# A Nanobody Against a Pseudomonas Deaminase: Side Chains at the Interface

A tryptophan dominates this site. It lies in a loop of the target, a YwqJ-related putative deaminase from Pseudomonas, and offers a broad aromatic face to the binder, a nanobody. Every structure here is modelled, and every gain, loss or tie is a computed estimate, not a measurement.

Target sequence: MTVTVDALIRVADGEKRRGRMSGAASELNVKNRFFWGVSSFEHPVHQMVQDALSRVPSGTRAPWHGWCAEVSCLSQSFDDSVDPDGGAIRTINIGGSGKGHGKLKKPCTSCDVLLKDLGVNHA

Starting nanobody: DVQLQESGGGSVQAGGSLTLSCTASGLNFRYNILGWYRQAPGKERELIATINSNGFTYYKDSVQGRFIITRDNTGDNTKSTVTLQMNRLKPEDTAVYYCNTGEEGDDEQTWGQGTRVTVSS

Structure prediction before any mutation:
Amino acid sequence: MTVTVDALIRVADGEKRRGRMSGAASELNVKNRFFWGVSSFEHPVHQMVQDALSRVPSGTRAPWHGWCAEVSCLSQSFDDSVDPDGGAIRTINIGGSGKGHGKLKKPCTSCDVLLKDLGVNHA
Amino acid sequence: DVQLQESGGGSVQAGGSLTLSCTASGLNFRYNILGWYRQAPGKERELIATINSNGFTYYKDSVQGRFIITRDNTGDNTKSTVTLQMNRLKPEDTAVYYCNTGEEGDDEQTWGQGTRVTVSS
């Protein structure tokens, strides 16, 4: 029997198995090129994403501005020389966050602006 | 339960410096973003500085270069101390300063009681 496993769910499950009790995971799809990220990631942010983050009005920024799961995905796409414009992103909760593990989550106020600025659609 | 305790507020003349401190406990802070907000009379609370567990920071433009946020977690990440060094203070920095912790995905944030900073001309 072949079981189809959603890669984004696998990312979130992996974080939970590592003992993470909250957070978010994202999947960016740009013309069938996939990037996965988690909130509070530890890698650097590509300059193109840093520039876009700086354009988010200060009154709109979430407390975790710059560390959203979506930022990780976007940074990785630029690192691989993939322009995310026209791409689609899905974000889900990790652990007990929001409506529960694996449940779809809307972008935070920072990333809502960021995604529009970079031309990325969200679920 | 998450507990946040601010300290270090007070009165200072313009051009002076103050250091705020916040001790946070009651959660695993490995993934939490710690930050400082302020609220001046009649204004909305505004985010002024944040720091993640690896020491990466973001600052509101008006405090960039004057304020320095730093963070020190215990080895097991159950306690964290976040510090805001405020230099070259201006009267417009007068506000109640709150520390805060949050993580993407949480609908609620935890706030401290606040510490008052007054900057006189």

Residues are numbered sequentially along each chain. The tryptophan is the target's Trp67. In the starting model, the binder's Ile33 (CDR1) and Asn52, Phe56 and Tyr58 (CDR2) all rest against it. CDR3 works on a more polar neighbourhood: Glu103 pairs with the target's Arg20, and Glu104 with its Lys105. This starting nanobody is the first parent sequence, and each round is judged against the parent of the moment.

Round 1. The edits are Y31F in CDR1 and E104P in CDR3. Tyr31 lies against the target's Arg20 and Ser40, and its backbone hydrogen-bonds to Ser40. Glu104 does more: it forms a salt bridge with Lys105, hydrogen-bonds to the backbone of Ala69, and packs among Ala24, Ser39, Trp64 and Cys68. Here's my read on Y31F with E104P: probably a loss in affinity. The parent stays. Neither new residue settles into a reliable position in the model. A likely factor is that proline has no charge to offer Lys105, though the pair can't be separated here.

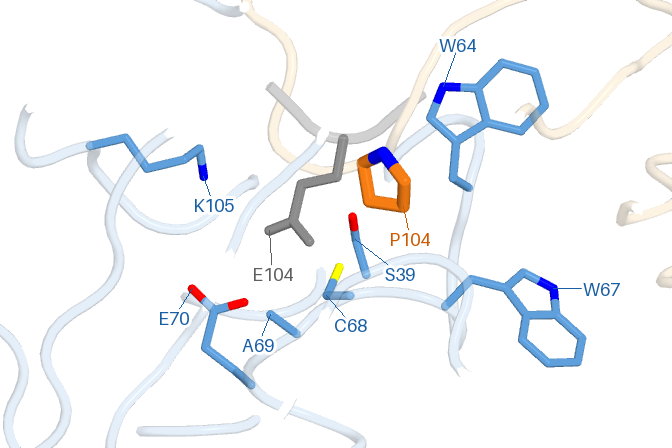
Close-up of E104P, with the old side chain in gray, the new one in orange, and the target's Ser39, Trp64, Trp67, Cys68, Ala69, Glu70 and Lys105 in blue. Only one of the repeated predictions is pictured each time, with dashes for its possible hydrogen bonds; some don't hold up in repeat predictions, and the text doesn't count them.

Round 2. The edit is S53R, in CDR2. Ser53 has no steady contact with the target, so the edit puts a long, positively charged side chain where little was happening. The S53R variant shows essentially unchanged predicted binding to the target, and the parent stays. Arg53 does find a partner, packing on the target's Glu42 and forming a salt bridge with it. Opposite charges suit each other, but a new salt bridge need not bring a net gain, perhaps because both groups are also comfortable in water.

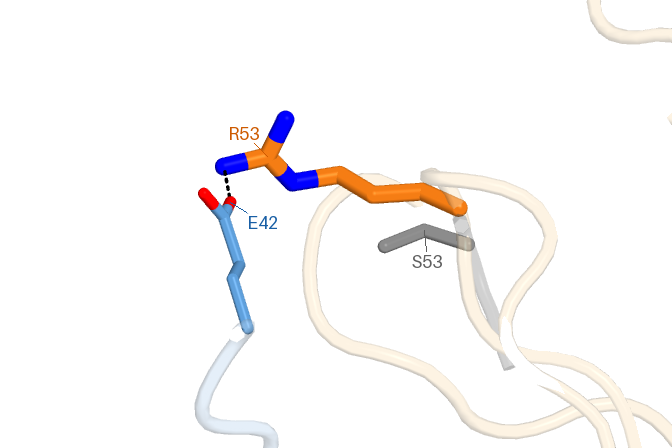
Close-up of S53R beside the target's Glu42.

Round 3. The edits are Y31H and E104I, at the same two positions as Round 1. Tyr31 still offers its contacts with the target's Arg20 and Ser40, and Glu104 its salt bridge to Lys105 and its packing around Trp64. Carrying Y31H and E104I, the nanobody is probably a weaker binder than the parent sequence, which therefore stays. The model places neither His31 nor Ile104 with confidence. Isoleucine is greasy enough for Trp64 but, like proline, can't answer the charge on Lys105, which may be the larger need.

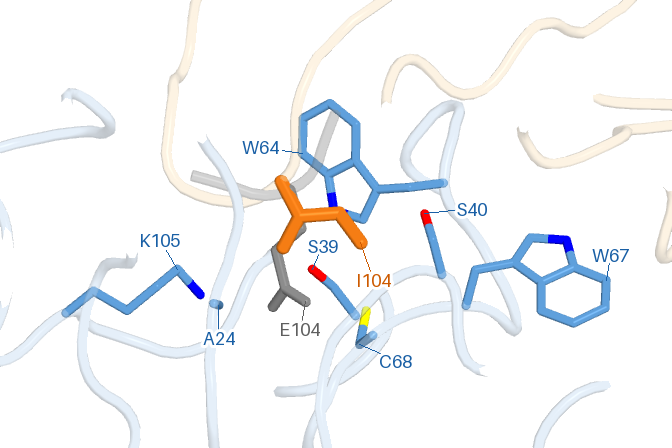
Close-up of E104I with the target's Ala24, Ser39, Ser40, Trp64, Trp67, Cys68 and Lys105.

Round 4. The edit is E103W, in CDR3. Glu103 makes a salt bridge with the target's Arg20, hydrogen-bonds to Ser22, and packs on Ser22 and Gly23. If E103W is made, the nanobody is predicted to bind the target worse, so the parent stays. Trp103 has no dependable pose. The likely reason is that a large aromatic ring is a poor substitute for a compact polar group in this spot.

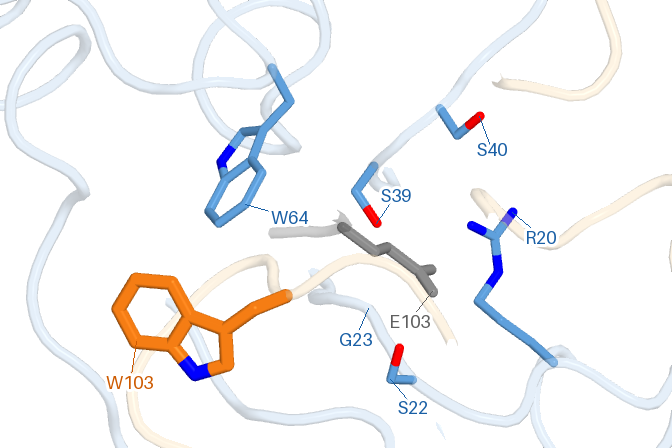
Close-up of E103W with the target's Arg20, Ser22, Gly23, Ser39, Ser40 and Trp64.

Round 5. The edit is T50W, at the start of CDR2. Thr50 is small and only grazes the target's Pro63 and Trp67. Looked at T50W today. Predicted call: reduces binding. The parent stays. The position of Trp50 is uncertain, so the contacts explain little; the jump in size from threonine to tryptophan is the plainest suspect.

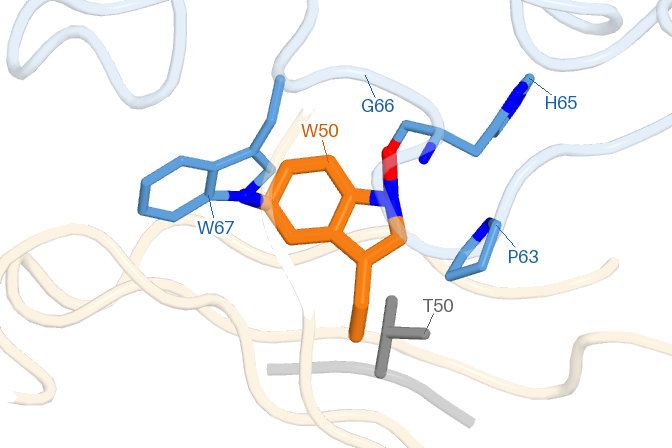
Close-up of T50W with the target's Pro63, His65, Gly66 and Trp67.

Round 6. The edit is G105L, in CDR3. Gly105 has no side chain, and its backbone hydrogen-bonds to the backbone of the target's Gly98. Here's my read on G105L: probably a loss in affinity. The parent stays. Leu105 isn't placed reliably. Adding any side chain where the two backbones meet probably costs room.

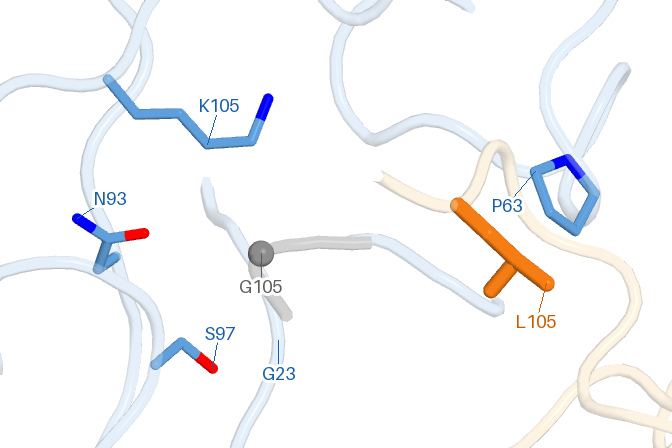
Close-up of G105L, with the variant laid onto the parent's pose, and the target's Gly23, Pro63, Asn93, Ser97 and Lys105.

Round 7. The edit is Y58L, in CDR2. Tyr58 packs on the target's His65, Gly66 and Trp67. The Y58L variant shows greatly improved predicted binding to the target, and it becomes the new parent sequence. Leu58 keeps Gly66 and Trp67 and trades His65 for Gln50. Elsewhere, the binder's Arg30 gains a salt bridge with the target's Glu42, Ile33 reaches Ser40, and Thr50 hydrogen-bonds to Trp67. A smaller, still greasy side chain may let the loops settle more closely, though that is an inference.

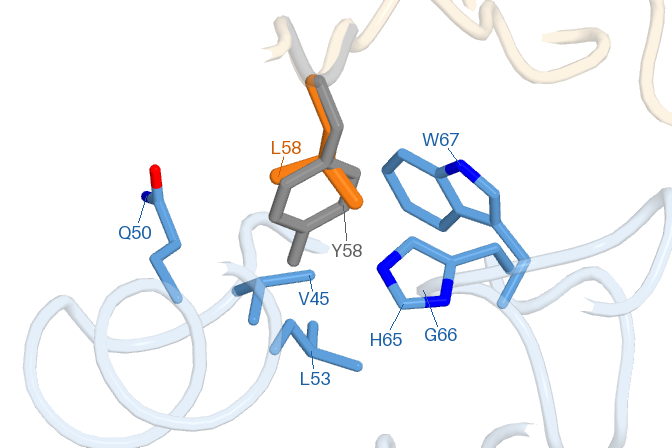
Close-up of Y58L, with the old binder laid onto the new pose, and the target's Val45, Gln50, Leu53, His65, Gly66 and Trp67.

Round 8. The edits are I33A in CDR1 and F56W in CDR2. In the new parent, Ile33 packs on the target's Ser40, Trp64 and Trp67, and Phe56 covers Glu42, His43, Pro44 and Trp67. Carrying I33A and F56W, the nanobody is probably a much weaker binder than the parent sequence, which stays. Ala33 now just brushes Trp67, and Trp56 keeps only Trp67. The binder's Asn52 also loses a hydrogen bond to the backbone of the target's Phe41. Alanine is probably too small to fill isoleucine's place, but the two edits' shares are unknown.

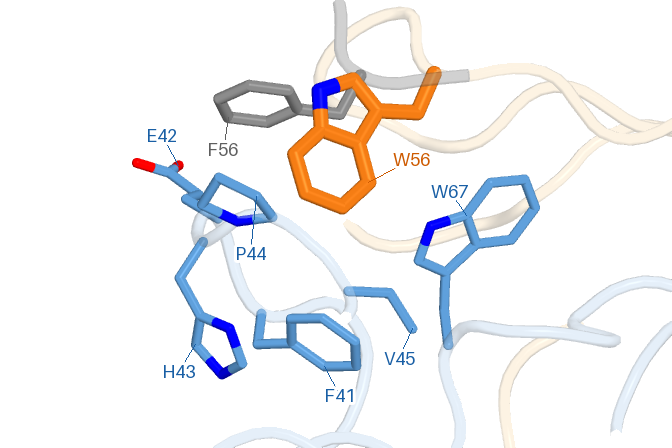
Close-up of F56W with the target's Phe41, Glu42, His43, Pro44, Val45 and Trp67.

Round 9. The edits are I33V and E104L. Ile33 sits against the target's Ser40, Trp64 and Trp67; Glu104 still holds Lys105 and the backbone of Ala69. If I33V and E104L are made together, the nanobody is predicted to bind the target far worse. The parent stays. Both new residues lack a trustworthy pose. Valine is a mild change from isoleucine, whereas leucine removes a charge facing Lys105, so the second edit looks the more costly, without proof.

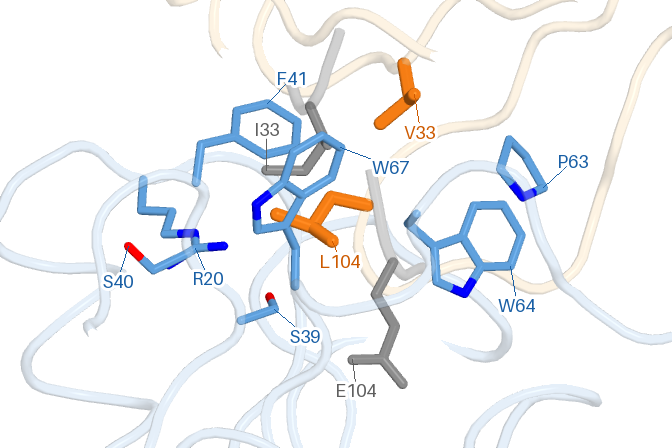
Close-up of E104L and I33V with the target's Arg20, Ser39, Ser40, Phe41, Pro63, Trp64 and Trp67.

Round 10. The edits are N52F and T57F, both in CDR2. Asn52 packs on the target's Trp67, and its side chain hydrogen-bonds to the backbone of Phe41. Thr57 makes only slight contact with Trp67. Looked at N52F with T57F today. Predicted call: strongly reduces binding. The parent stays, and neither phenylalanine is modelled confidently. Phenylalanine's side chain can't form the hydrogen bond that asparagine's does, which may be part of the cost.

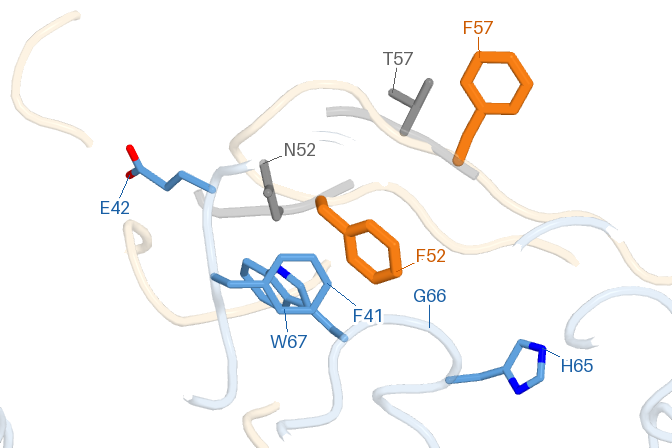
Close-up of N52F and T57F with the target's Phe41, Glu42, His65, Gly66 and Trp67.

Round 11. The edits are I33Q and G105I. Ile33 offers a greasy surface to the target's Trp64 and Trp67, while Gly105 uses its backbone to hydrogen-bond to Ser97. Here's my read on I33Q with G105I: probably a large loss in affinity. The parent stays. The model is unsure where either new side chain goes. Gln33 is polar where two aromatic rings favor something greasy, and Ile105 adds bulk; either could contribute.

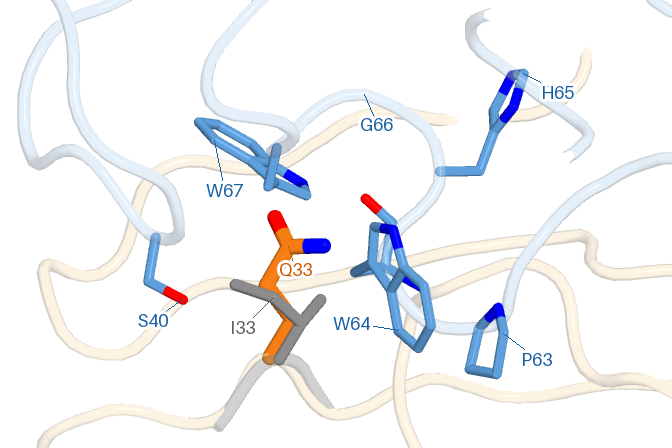
Close-up of I33Q, with the variant laid onto the parent's pose, and the target's Ser40, Pro63, Trp64, His65, Gly66 and Trp67.

Round 12. The edits are E104T and G105D, neighbours in CDR3. Glu104 supplies the salt bridge to the target's Lys105, and Gly105 the backbone hydrogen bond to Ser97. The variant with E104T and G105D shows much reduced predicted binding to the target, so the parent stays. Neither replacement has a well-defined pose. Threonine is polar but uncharged, so it can't replace the salt bridge; how much Asp105 adds to the loss is unclear.

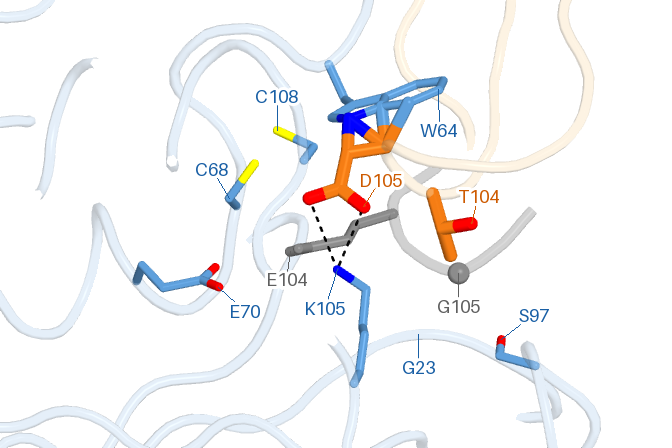
Close-up of E104T and G105D with the target's Gly23, Trp64, Cys68, Glu70, Ser97, Lys105 and Cys108.

Round 13. The edits are N52S and L58V. Asn52 hydrogen-bonds to the backbone of the target's Phe41 and packs on Trp67; Leu58 packs on Gln50, Gly66 and Trp67. Carrying N52S and L58V, the nanobody is probably a far weaker binder than the parent sequence, which stays. Ser52 keeps Trp67 but not the bond to Phe41, and Val58 touches only Arg61. Hydrogen bonds from the binder's Thr50 to Trp67 and Ser53 to Glu42 also vanish. Both replacements are shorter, which may explain the lost reach.

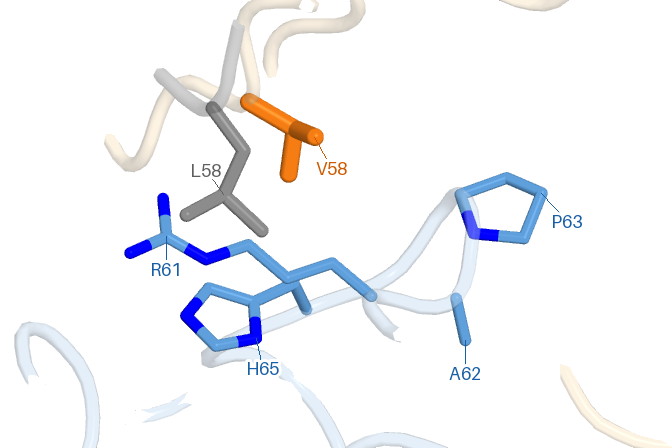
Close-up of L58V, with the old binder laid onto the new pose, and the target's Arg61, Ala62, Pro63 and His65.

Round 14. The edits are N52Y and F56D. Asn52 has its bond to the target's Phe41 backbone and its place on Trp67; Phe56 packs on Glu42, His43, Pro44 and Trp67. If N52Y and F56D are made together, the nanobody is predicted to bind the target far worse. The parent stays. The model can't fix a position for Tyr52 or Asp56, so the contacts don't say which edit matters more. Tyrosine is much bulkier than asparagine, and that may hurt.

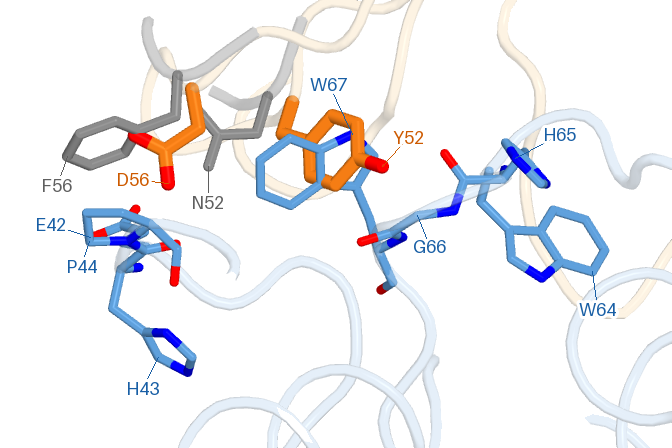
Close-up of N52Y and F56D, with the variant laid onto the parent's pose, and the target's Glu42, His43, Pro44, Trp64, His65, Gly66 and Trp67.

Round 15. The edit is N52A alone, which tests the asparagine without a partner. At stake are its hydrogen bond to the backbone of the target's Phe41 and its packing on Trp67. Looked at N52A today. Predicted call: strongly reduces binding. The parent stays. Ala52 still packs on Trp67, but the bond to Phe41 is gone, and so is the salt bridge between the binder's Arg30 and the target's Glu42. Alanine's side chain can't hydrogen-bond, so the polar group of asparagine probably matters here.

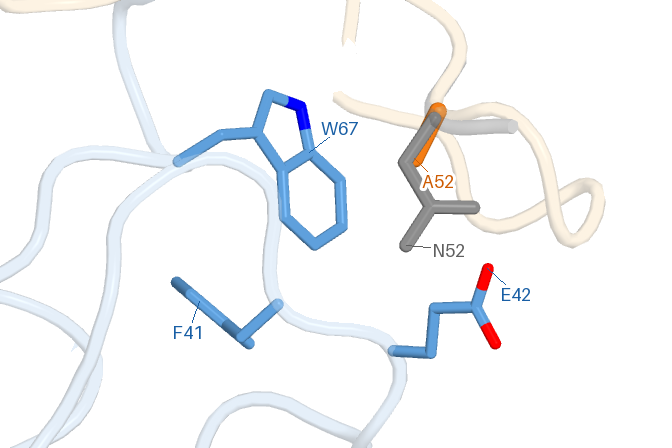
Close-up of N52A with the target's Phe41, Glu42 and Trp67.

Round 16. The edits are T50P in CDR2 and E103Q in CDR3. Thr50 hydrogen-bonds to the target's Trp67; Glu103 has its salt bridge with Arg20 and a hydrogen bond to Ser22. Here's my read on T50P with E103Q: probably a gain in affinity. Both edits are carried forward in a new parent sequence. Pro50 packs on His65 and Trp67, Gln103 keeps the bond to Ser22, and the binder's Asp106 now bonds to Ser22 as well. Compact, greasy proline plausibly suits the aromatic surface, but the gain belongs to the pair.

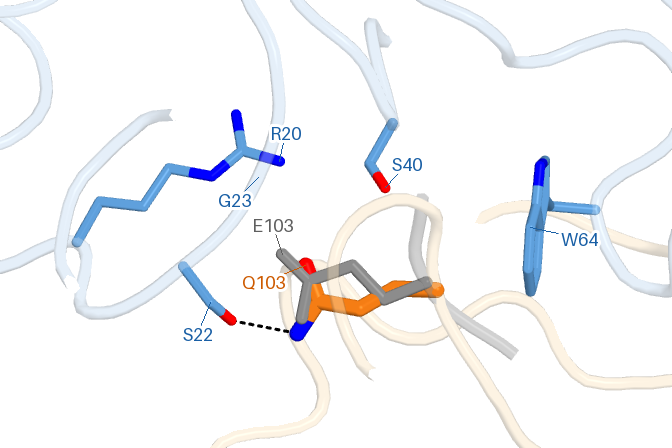
Close-up of E103Q with the target's Arg20, Ser22, Gly23, Ser40 and Trp64.

Round 17. The edits are S53R and F56D, both in CDR2. In the current parent, Ser53 hydrogen-bonds to the target's Glu42, and Phe56 packs on Pro44 and Trp67. The variant with S53R and F56D shows improved predicted binding to the target, and both edits are carried forward. Arg53 comes only lightly against Glu42, and Asp56 keeps Trp67 but gives up Pro44. These contacts don't account for the gain.

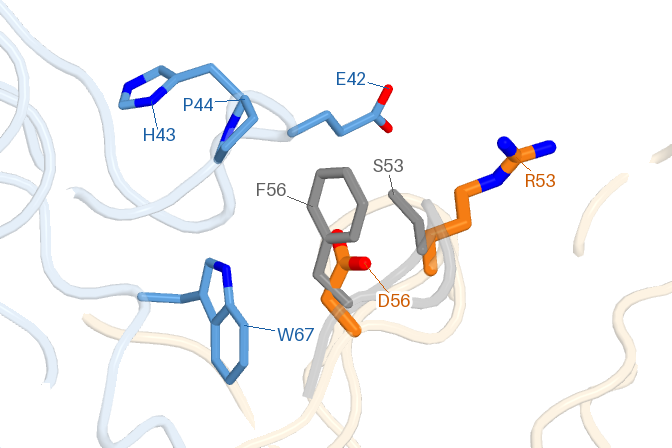
Close-up of F56D and S53R with the target's Glu42, His43, Pro44 and Trp67.

The last parent sequence is the overall best, predicted to bind far better than the start. It carries T50P, S53R, F56D, Y58L and E103Q.

Final nanobody: DVQLQESGGGSVQAGGSLTLSCTASGLNFRYNILGWYRQAPGKERELIAPINRNGDTLYKDSVQGRFIITRDNTGDNTKSTVTLQMNRLKPEDTAVYYCNTGQEGDDEQTWGQGTRVTVSS

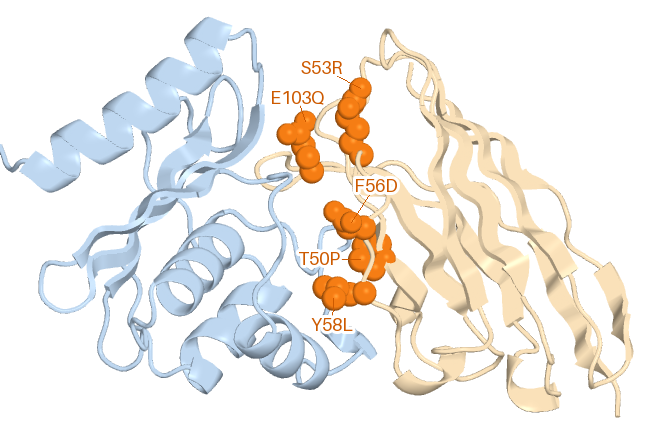
The whole final complex, with the target in pale blue, the binder in pale orange, and the side chains that differ from the start as orange spheres.

What does this target want from a binder? The predictions favor a compact, mostly greasy surface against Trp67, flanked by well-placed polar groups. At position 58, leucine is the clearest improvement, since it was tested alone; valine fared badly, but only alongside N52S. At 33, isoleucine suits Trp64 and Trp67, and alanine, valine and glutamine all came with losses, each in company with another edit. At 50, small proline appears in a winning pair, while bulky tryptophan loses alone.

Asparagine at 52 is worth keeping. Alanine loses heavily by itself, and serine, phenylalanine and tyrosine fail in pairs. Packing on Trp67 isn't enough, because Ala52 keeps it. The bond to Phe41 is a tempting explanation, yet the final model doesn't show it, so the reason remains open.

In CDR3, the predictions favor an acidic residue at 104, facing Lys105: proline, isoleucine, leucine and threonine all accompany losses, though never alone. Position 103 wants something polar and modest in size; glutamine is accepted there with T50P, so a full negative charge seems unnecessary, while tryptophan loses alone. Position 105 should stay glycine, since leucine alone is harmful and isoleucine and aspartate appear only in losing pairs.

The outer part of CDR2 is more forgiving. Arginine at 53 is neutral alone in the starting design, and aspartate at 56 joins it in a later gain, despite having appeared in a losing pair with N52Y. The things to avoid, then, are large aromatics at 50 and 103, any side chain at 105, and the loss of Asn52 or of the negative charge at 104.